# Reading a Nanobody Interface, One Mutation at a Time

R108 stands out on this target: a positively charged helix residue on a surface that is mostly nonpolar. Around it lie V109 on the same helix, I87 and M92 on another, the strand L96 to C100, and two loop aromatics, Y65 and W101. The target is a VRR-NUC domain-containing protein from Burkholderiales, and the binder is a nanobody. Nobody has measured binding here; every structure and every effect below comes from a structure prediction model.

Target: MRDVEHAMQAAFVRWTSVCRIPEIELSHAVPNGGQRSKATAGRLKAEGVKPGVPDWQWPVARGGYIGLAIEFKSPGEGPTKEQRDRINALQMAGWLAVLCWDWEAASRVVKGYAGMIKLEFS

Starting nanobody: QVQLVESGGGLVQAGGSLRLSCAASGRTLNIGSIGWFRQAQGKEREFVATINRITGEIYYTNSVKGRFTISRDDATNTVYLQMNSLKPEDTAIYYCAAEPAYEMEVSTSEEDYDYWGQGTQVTVSS

The two are predicted to dock like this:
């Protein structure tokens, strides 16, 4: 359950370390899991941690988007309400925010996104 | 808000060719896949072909593989369906349809397509 999503995301992150796509090093994971005590949950909320934030983000602009966000899901699972709400909000803000049920699908999204026209500044 | 406009339908003899176009406008960044469905008189609407705008993945229904080719022009937000070796069984209203971007799994089910064009008639005579 959580082990499946962890393995999936870990495999994807290993792929990003060897895929040789320009600027991929600017991507990052968002740690969303782990056990929570009331005290720990309260401290994290006070520090601005929010539910439903996608697991992985690549804040580089391509093809009219300002960034790429990927949420990993175990096969047969859909997004939580918090995840749906966050994904919709990110898309309204100009992100490509998507769900992936395996790491190979996520790699195809990254390749497609990376191939979009990069905005040139001069 | 996405608008889809089909063009290129018409009457053609069996064995002939026709090229359909689907121009997308509005919030086109919200589009994941754009594809084609068709509905023959007296039949349910069926999937024909689709292309994912992000990944470039293409799917065809079995009856059109090898005869139809879907392609895209990102600069004009236009998707094309090149239909070769047309048969009378291909006679139908062809609809352009688009799927939202947030699910990257390409669907062949019309229920997953939120945006639809008005349709263009293709008639293949024997």
């Amino acid at each position: 359950m959580r082990d499946v999503e962890h393995a999936m995301q870990a495999a994807f992150v290993r792929w990003t370390s060897v895929c040789r796509i320009p600027e991929i090093e600017l991507s990052h994971a968002v740690p969303n899991g782990g056990q929570r005590s009331k005290a720990t949950a309260g401290r994290l909320k006070a520090e601005g941690v929010k539910p439903g934030v996608p697991d992985w983000q690549w804040p580089v602009a391509r093809g009219g988007y300002i960034g790429l966000a990927i949420e990993f899901k175990s096969p047969g699972e859909g997004p939580t309400k918090e995840q749906r709400d966050r994904i919709n909000a990110l898309q309204m803000a100009g992100w490509l925010a998507v769900l992936c049920w395996d790491w190979e699908a996520a790699s195809r999204v990254v390749k497609g996104y990376a191939g979009m026209i990069k905005l040139e500044f001069s | 808000q996405v608008q889809l406009v089909e063009s290129g339908g018409g009457l053609v003899q069996a064995g002939g060719s026709l090229r359909l176009s689907c121009a997308a406008s509005g919030r086109t960044l919200n589009i994941g896949s754009i594809g084609w469905f068709r509905q023959a008189q007296g039949k349910e609407r069926e999937f024909v072909a689709t292309i994912n705008r992000i990944t470039g993945e293409i799917y065809y229904t079995n009856s059109v593989k090898g005869r139809f080719t879907i392609s895209r022009d990102d600069a004009t937000n236009t998707v094309y369906l090149q239909m070769n070796s047309l048969k009378p069984e291909d006679t139908a209203i062809y609809y352009c349809a688009a799927e939202p971007a947030y699910e990257m799994e390409v669907s062949t089910s019309e229920e997953d397509y939120d945006y639809w064009g008005q349709g263009t008639q293709v008639t293949v005579s024997s």

Residues are numbered sequentially along each chain, not by an antibody scheme. In the starting model, CDR1 and CDR2 of the nanobody meet Y65 and R108, where binder E57 forms a salt bridge with R108. CDR3 runs along the strand, its Y102 pairing backbone to backbone with target L99, and reaches W101. Each step changes the incumbent, the best design so far.

## Step 1: L29F

Q: What happens when L29 in CDR1 becomes phenylalanine?

A: L29F is predicted to be damaging, and the incumbent stays. L29 packs on target G64 and Y65, and its backbone hydrogen-bonds to Y65. The model gives no clear placement for F29, so its contacts can't be read. One possible reason is size: the larger ring may crowd this spot.

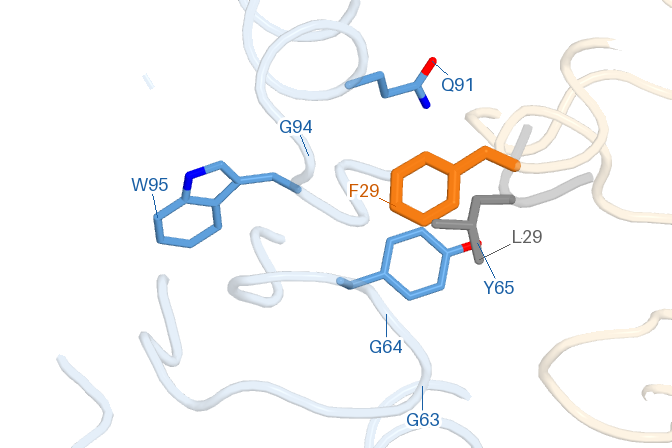
L29F in close-up, with the old side chain gray, the new one orange and target residues G63, G64, Y65, Q91, G94 and W95 blue. Here and below, any dashes link polar atoms that lie close in one sampled model; a bond that most other predictions lack is treated as absent in the text.

## Step 2: L29Y

Q: And if the same L29 becomes tyrosine?

A: The calculation strongly disfavors L29Y, so L29 remains. Again the new residue has no reliable placement, and the contacts with G64 and Y65 can't be assumed to survive. Tyrosine adds a polar hydroxyl to a bulky ring, probably a poor swap for a compact nonpolar side chain.

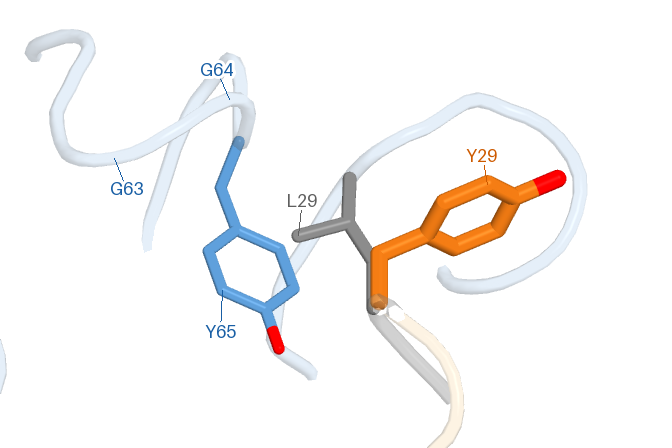
L29Y laid onto the earlier design's pose, with target residues G63, G64 and Y65.

## Step 3: E57Y and E105R

Q: Two acids change together, E57 in CDR2 to tyrosine and E105 in CDR3 to arginine. What is the combined effect?

A: The pair is predicted to strengthen binding and becomes the new incumbent. Y57 gives up the salt bridge and only grazes target R108. R105 still packs on W101, as E105 did, and a positive charge often sits well against an aromatic ring. Nearby, M104 gains a backbone pairing with L99. That may explain the gain, but the pair doesn't show which mutation earned it.

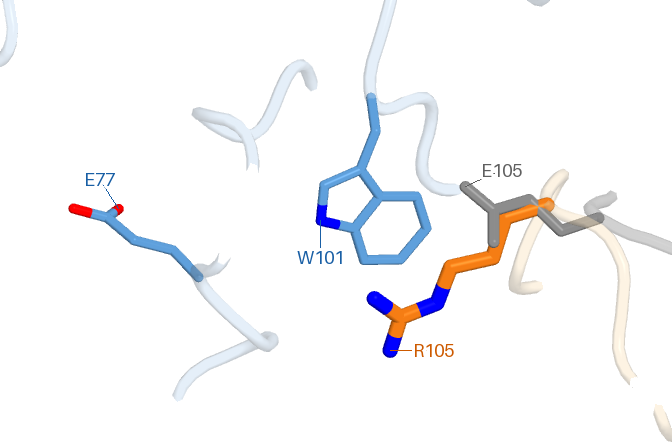
E105R in close-up, with target residues E77 and W101.

## Step 4: Y102Q and R105G

Q: Next, Y102 becomes glutamine and R105 becomes glycine, both in CDR3. Does the loop cope?

A: Together they are predicted to be severely damaging, and the incumbent is kept. Before the change, Y102 packs on target I87 and pairs with the backbone of L99, while R105 covers W101. Afterward neither position is placed with confidence. Glycine has no side chain to cover W101, a plausible part of the loss, though Y102Q can't be judged separately.

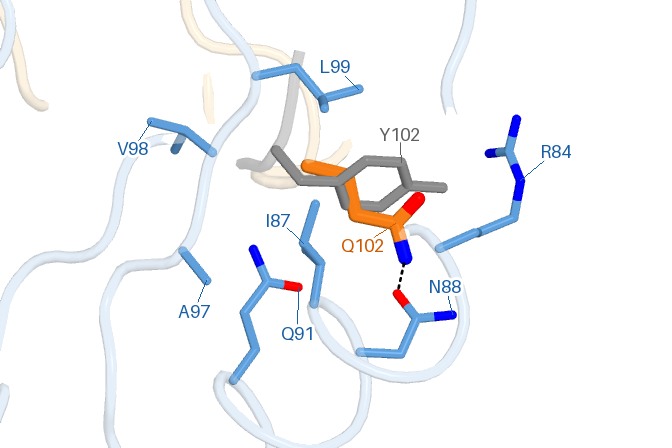
Y102Q in close-up, with target residues R84, I87, N88, Q91, A97, V98 and L99.

## Step 5: N30R and A101P

Q: What do N30R in CDR1 and A101P in CDR3 do as a pair?

A: The calculation favors them, and both are carried forward. R30 lies only at the edge of M92, much as N30 did beside Q91. P101 keeps its backbone hydrogen bond to Q91 and now also packs on Q91 and L96. Proline offers more nonpolar surface than alanine, which may suit L96. Neighboring Y102 also gains a hydrogen bond to N88. The mutations were not separated, so the credit is shared.

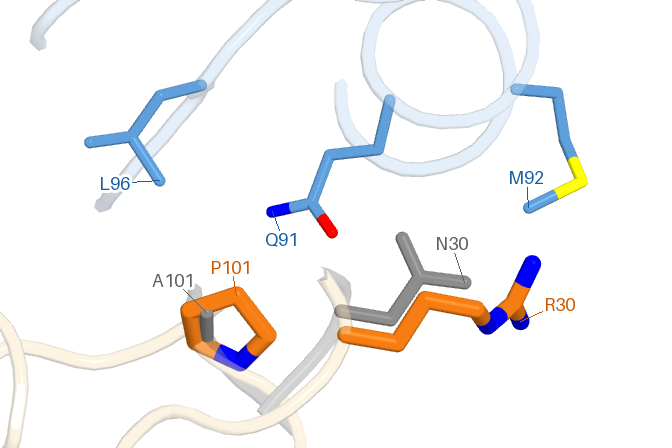
A101P and N30R in close-up, with target residues Q91, M92 and L96.

## Step 6: R30P

Q: Can R30 be replaced by proline?

A: R30P is predicted to weaken binding greatly, and R30 stays. R30 itself had little contact to lose. The larger change is next door, where L29 loses its packing on G64 and Y65 and its backbone hydrogen bond to Y65. Proline's rigid backbone may disturb the CDR1 loop that holds L29 in place.

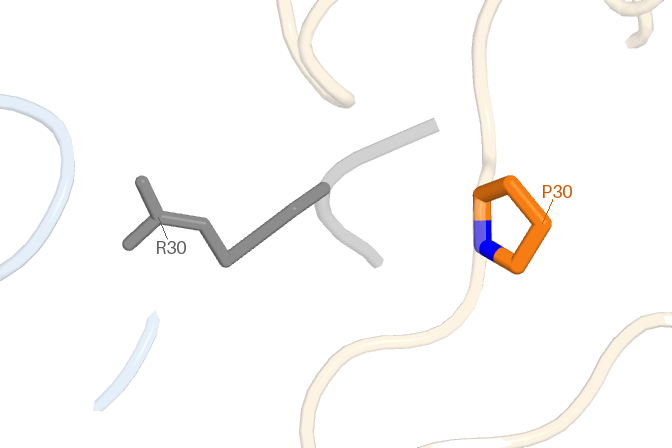
R30P, with the old binder laid onto the new pose and no target residue close enough to be drawn.

## Step 7: L29I and Y102W

Q: L29 becomes isoleucine while Y102 becomes tryptophan. How does the pair fare?

A: Very poorly: this combination is strongly disfavored by the calculation, leaving the incumbent unchanged. Yet I29 keeps every contact L29 had with G64 and Y65. W102 still packs on Q91 and pairs with L99, exchanging the hydrogen bond to N88 for one to Q91. These contacts don't explain so large a drop, and the pair doesn't show which mutation is responsible.

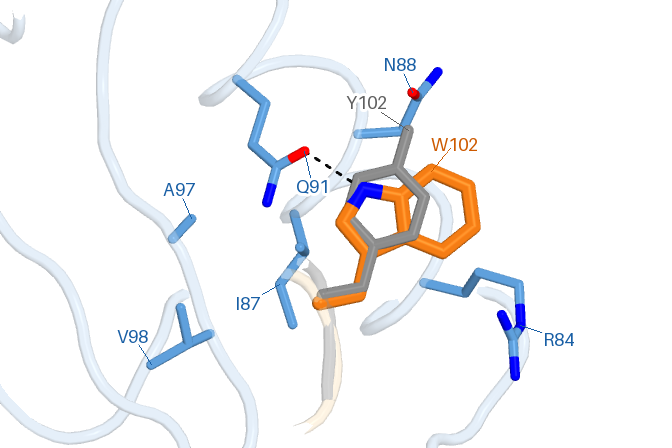
Y102W in close-up, with target residues R84, I87, N88, Q91, A97 and V98.

## Step 8: T55V

Q: Does T55, in CDR2, need its hydroxyl, or will valine serve?

A: T55V is predicted to be damaging, and T55 is retained. V55 still packs on target R108 and V109, although neighboring I54 loses M116. Valine nearly matches threonine in size but is nonpolar, which may suit the surroundings of charged R108 less well.

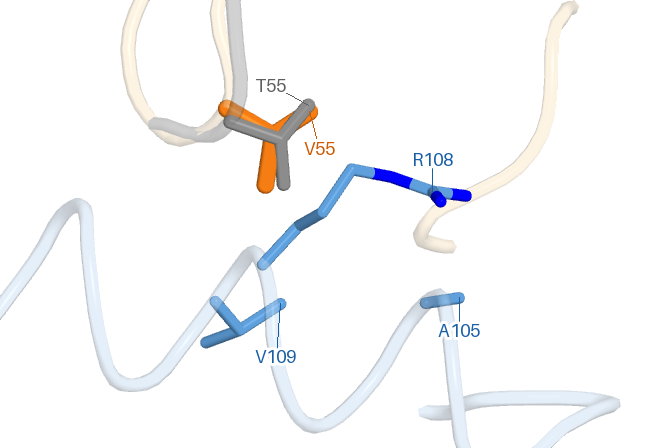
T55V in close-up, with target residues A105, R108 and V109.

## Step 9: R53Y

Q: What if R53 in CDR2 becomes tyrosine?

A: The model predicts much weaker binding, so R53 remains. R53 hydrogen-bonds to target Y65, whereas Y53 makes no steady contact with the target. Losing that polar link is the likeliest reason: tyrosine has a hydroxyl of its own, but it doesn't replace the bond here.

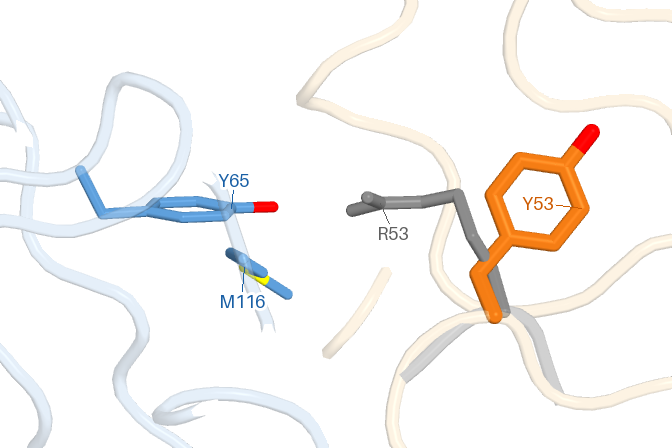
R53Y in close-up, with target residues Y65 and M116.

## Step 10: Y57W

Q: Would a larger aromatic at position 57 do more than Y57?

A: Y57W is predicted to be tolerated, with essentially no change, and the incumbent keeps Y57. W57 does reach further, packing on A105 and R108, and T55 gains a backbone hydrogen bond to R108. In exchange, I54 loses M116 and T55 loses V109. Gains and losses may simply cancel.

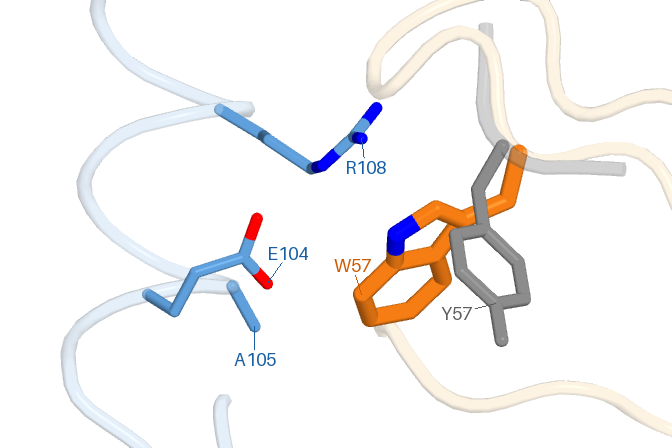
Y57W in close-up, with target residues E104, A105 and R108.

## Step 11: Y102T

Q: What follows when Y102 shrinks to threonine?

A: Y102T is predicted to be advantageous and is carried forward. T102 hydrogen-bonds to Q91 and keeps the backbone pairing with L99. The bond to N88 disappears, as do the contacts of Y102 and P101 that packed on Q91. Fewer contacts don't readily explain a gain; perhaps a small polar side chain suits Q91 without the bulk of a ring.

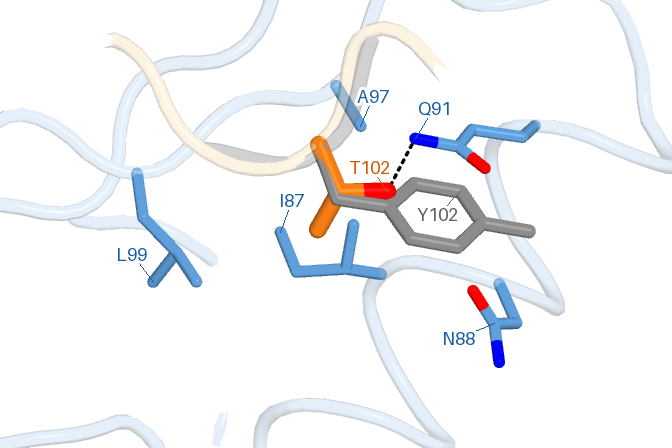
Y102T in close-up, with target residues I87, N88, Q91, A97 and L99.

## Step 12: T55V and E103Y

Q: T55V returns, now with E103Y in CDR3. Does the company change the picture?

A: The pair is predicted to weaken binding, and the incumbent stands. V55 again keeps R108 and V109. Y103 packs on L99 as well as W101, which E103 already touched. But M104 loses its backbone pairing with L99 and its packing on C100, a likely cost. T55V was also unfavorable alone, so the effect of E103Y remains unclear.

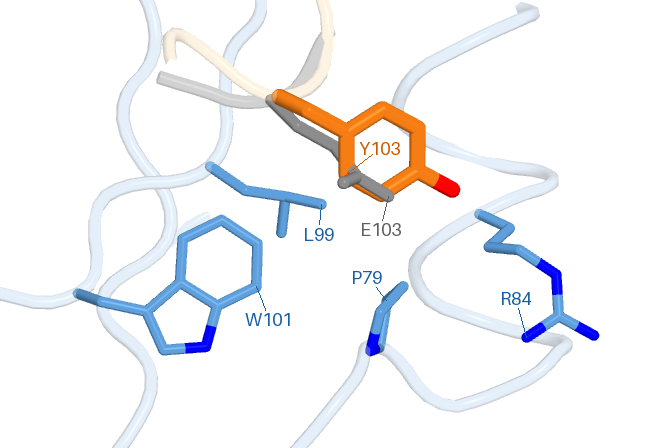
E103Y in close-up, with target residues P79, R84, L99 and W101.

## Step 13: Y57D

Q: What does an acid at position 57 do in place of Y57?

A: Y57D is favored by the calculation and joins the incumbent. Where Y57 only grazed R108, D57 packs on it and forms a salt bridge. Opposite charges offer a simple reason, and as a single mutation it earns the credit alone. It also suggests that in step 3 the gain came despite E57Y, not because of it.

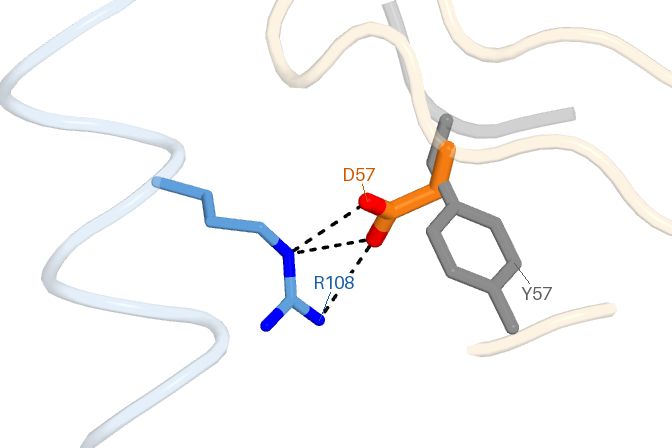
Y57D in close-up, with target residue R108.

## Step 14: E103I and R105L

Q: Can the charged pair E103 and R105 become nonpolar, as isoleucine and leucine?

A: The two mutations together are predicted to be highly damaging, and both charged residues stay. I103 and L105 still pack on W101, so touching that ring isn't enough. The loss of charge is the probable reason, but the pair can't show which residue matters more.

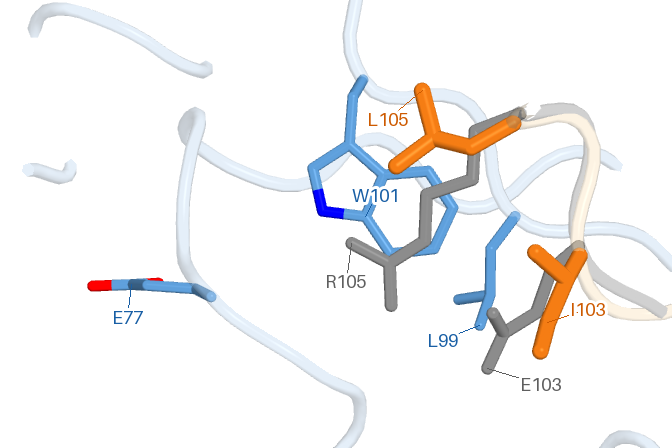
E103I and R105L in close-up, with target residues E77, L99 and W101.

## Step 15: L29F and R53T

Q: L29F comes back, this time with R53T. What is the result?

A: This pair is disfavored by the calculation, and the incumbent is unchanged. F29 keeps its backbone hydrogen bond to Y65 and packs on that ring, but loses G64. T53 no longer reaches Y65, probably because it is too short, and R30 loses M92. The shares of the two mutations can't be separated.

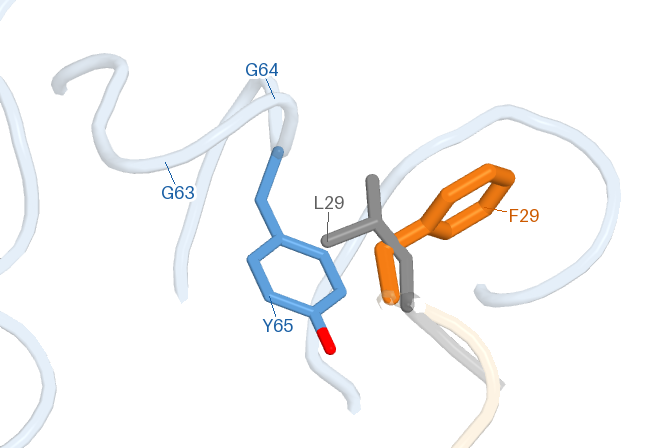
L29F in close-up, with target residues G63, G64 and Y65.

## The Final Design

The best design is the incumbent from step 13. It carries N30R, E57D, A101P, Y102T and E105R relative to the start, and is predicted to bind far better.

Final nanobody: QVQLVESGGGLVQAGGSLRLSCAASGRTLRIGSIGWFRQAQGKEREFVATINRITGDIYYTNSVKGRFTISRDDATNTVYLQMNSLKPEDTAIYYCAAEPPTEMRVSTSEEDYDYWGQGTQVTVSS

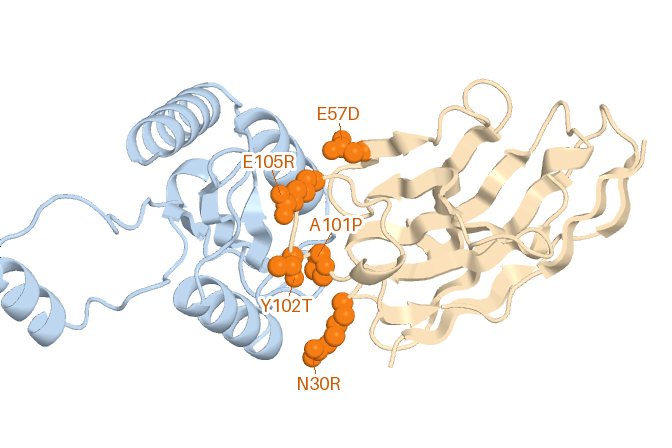
The whole final complex, target pale blue and binder pale orange, with side chains that differ from the start as orange spheres.

## What This Target Wants from a Binder

Around target Y65, the predictions favor leucine at position 29 and arginine at 53. Aromatic rings at 29 fare badly, and isoleucine was tried only alongside Y102W. Neither tyrosine nor threonine keeps R53's hydrogen bond. At position 30, proline is to be avoided; arginine is favored, but it arrived together with P101.

Facing R108, the predictions favor an acid at 57, where D57 outdoes tyrosine; D57 and E57 were never compared directly. Threonine at 55 is favored over valine.

Along the strand, a small polar residue suits position 102: threonine beats tyrosine, while glutamine and tryptophan failed only in pairs. P101 offers nonpolar surface to L96, and M104 packs on V98, C100 and V109 while pairing with L99. At W101, the predictions favor keeping E103 and R105 charged, though their separate roles are unresolved. The broader lesson is that contact alone is a weak guide: several disfavored mutations kept their contacts and lost the right polarity or charge.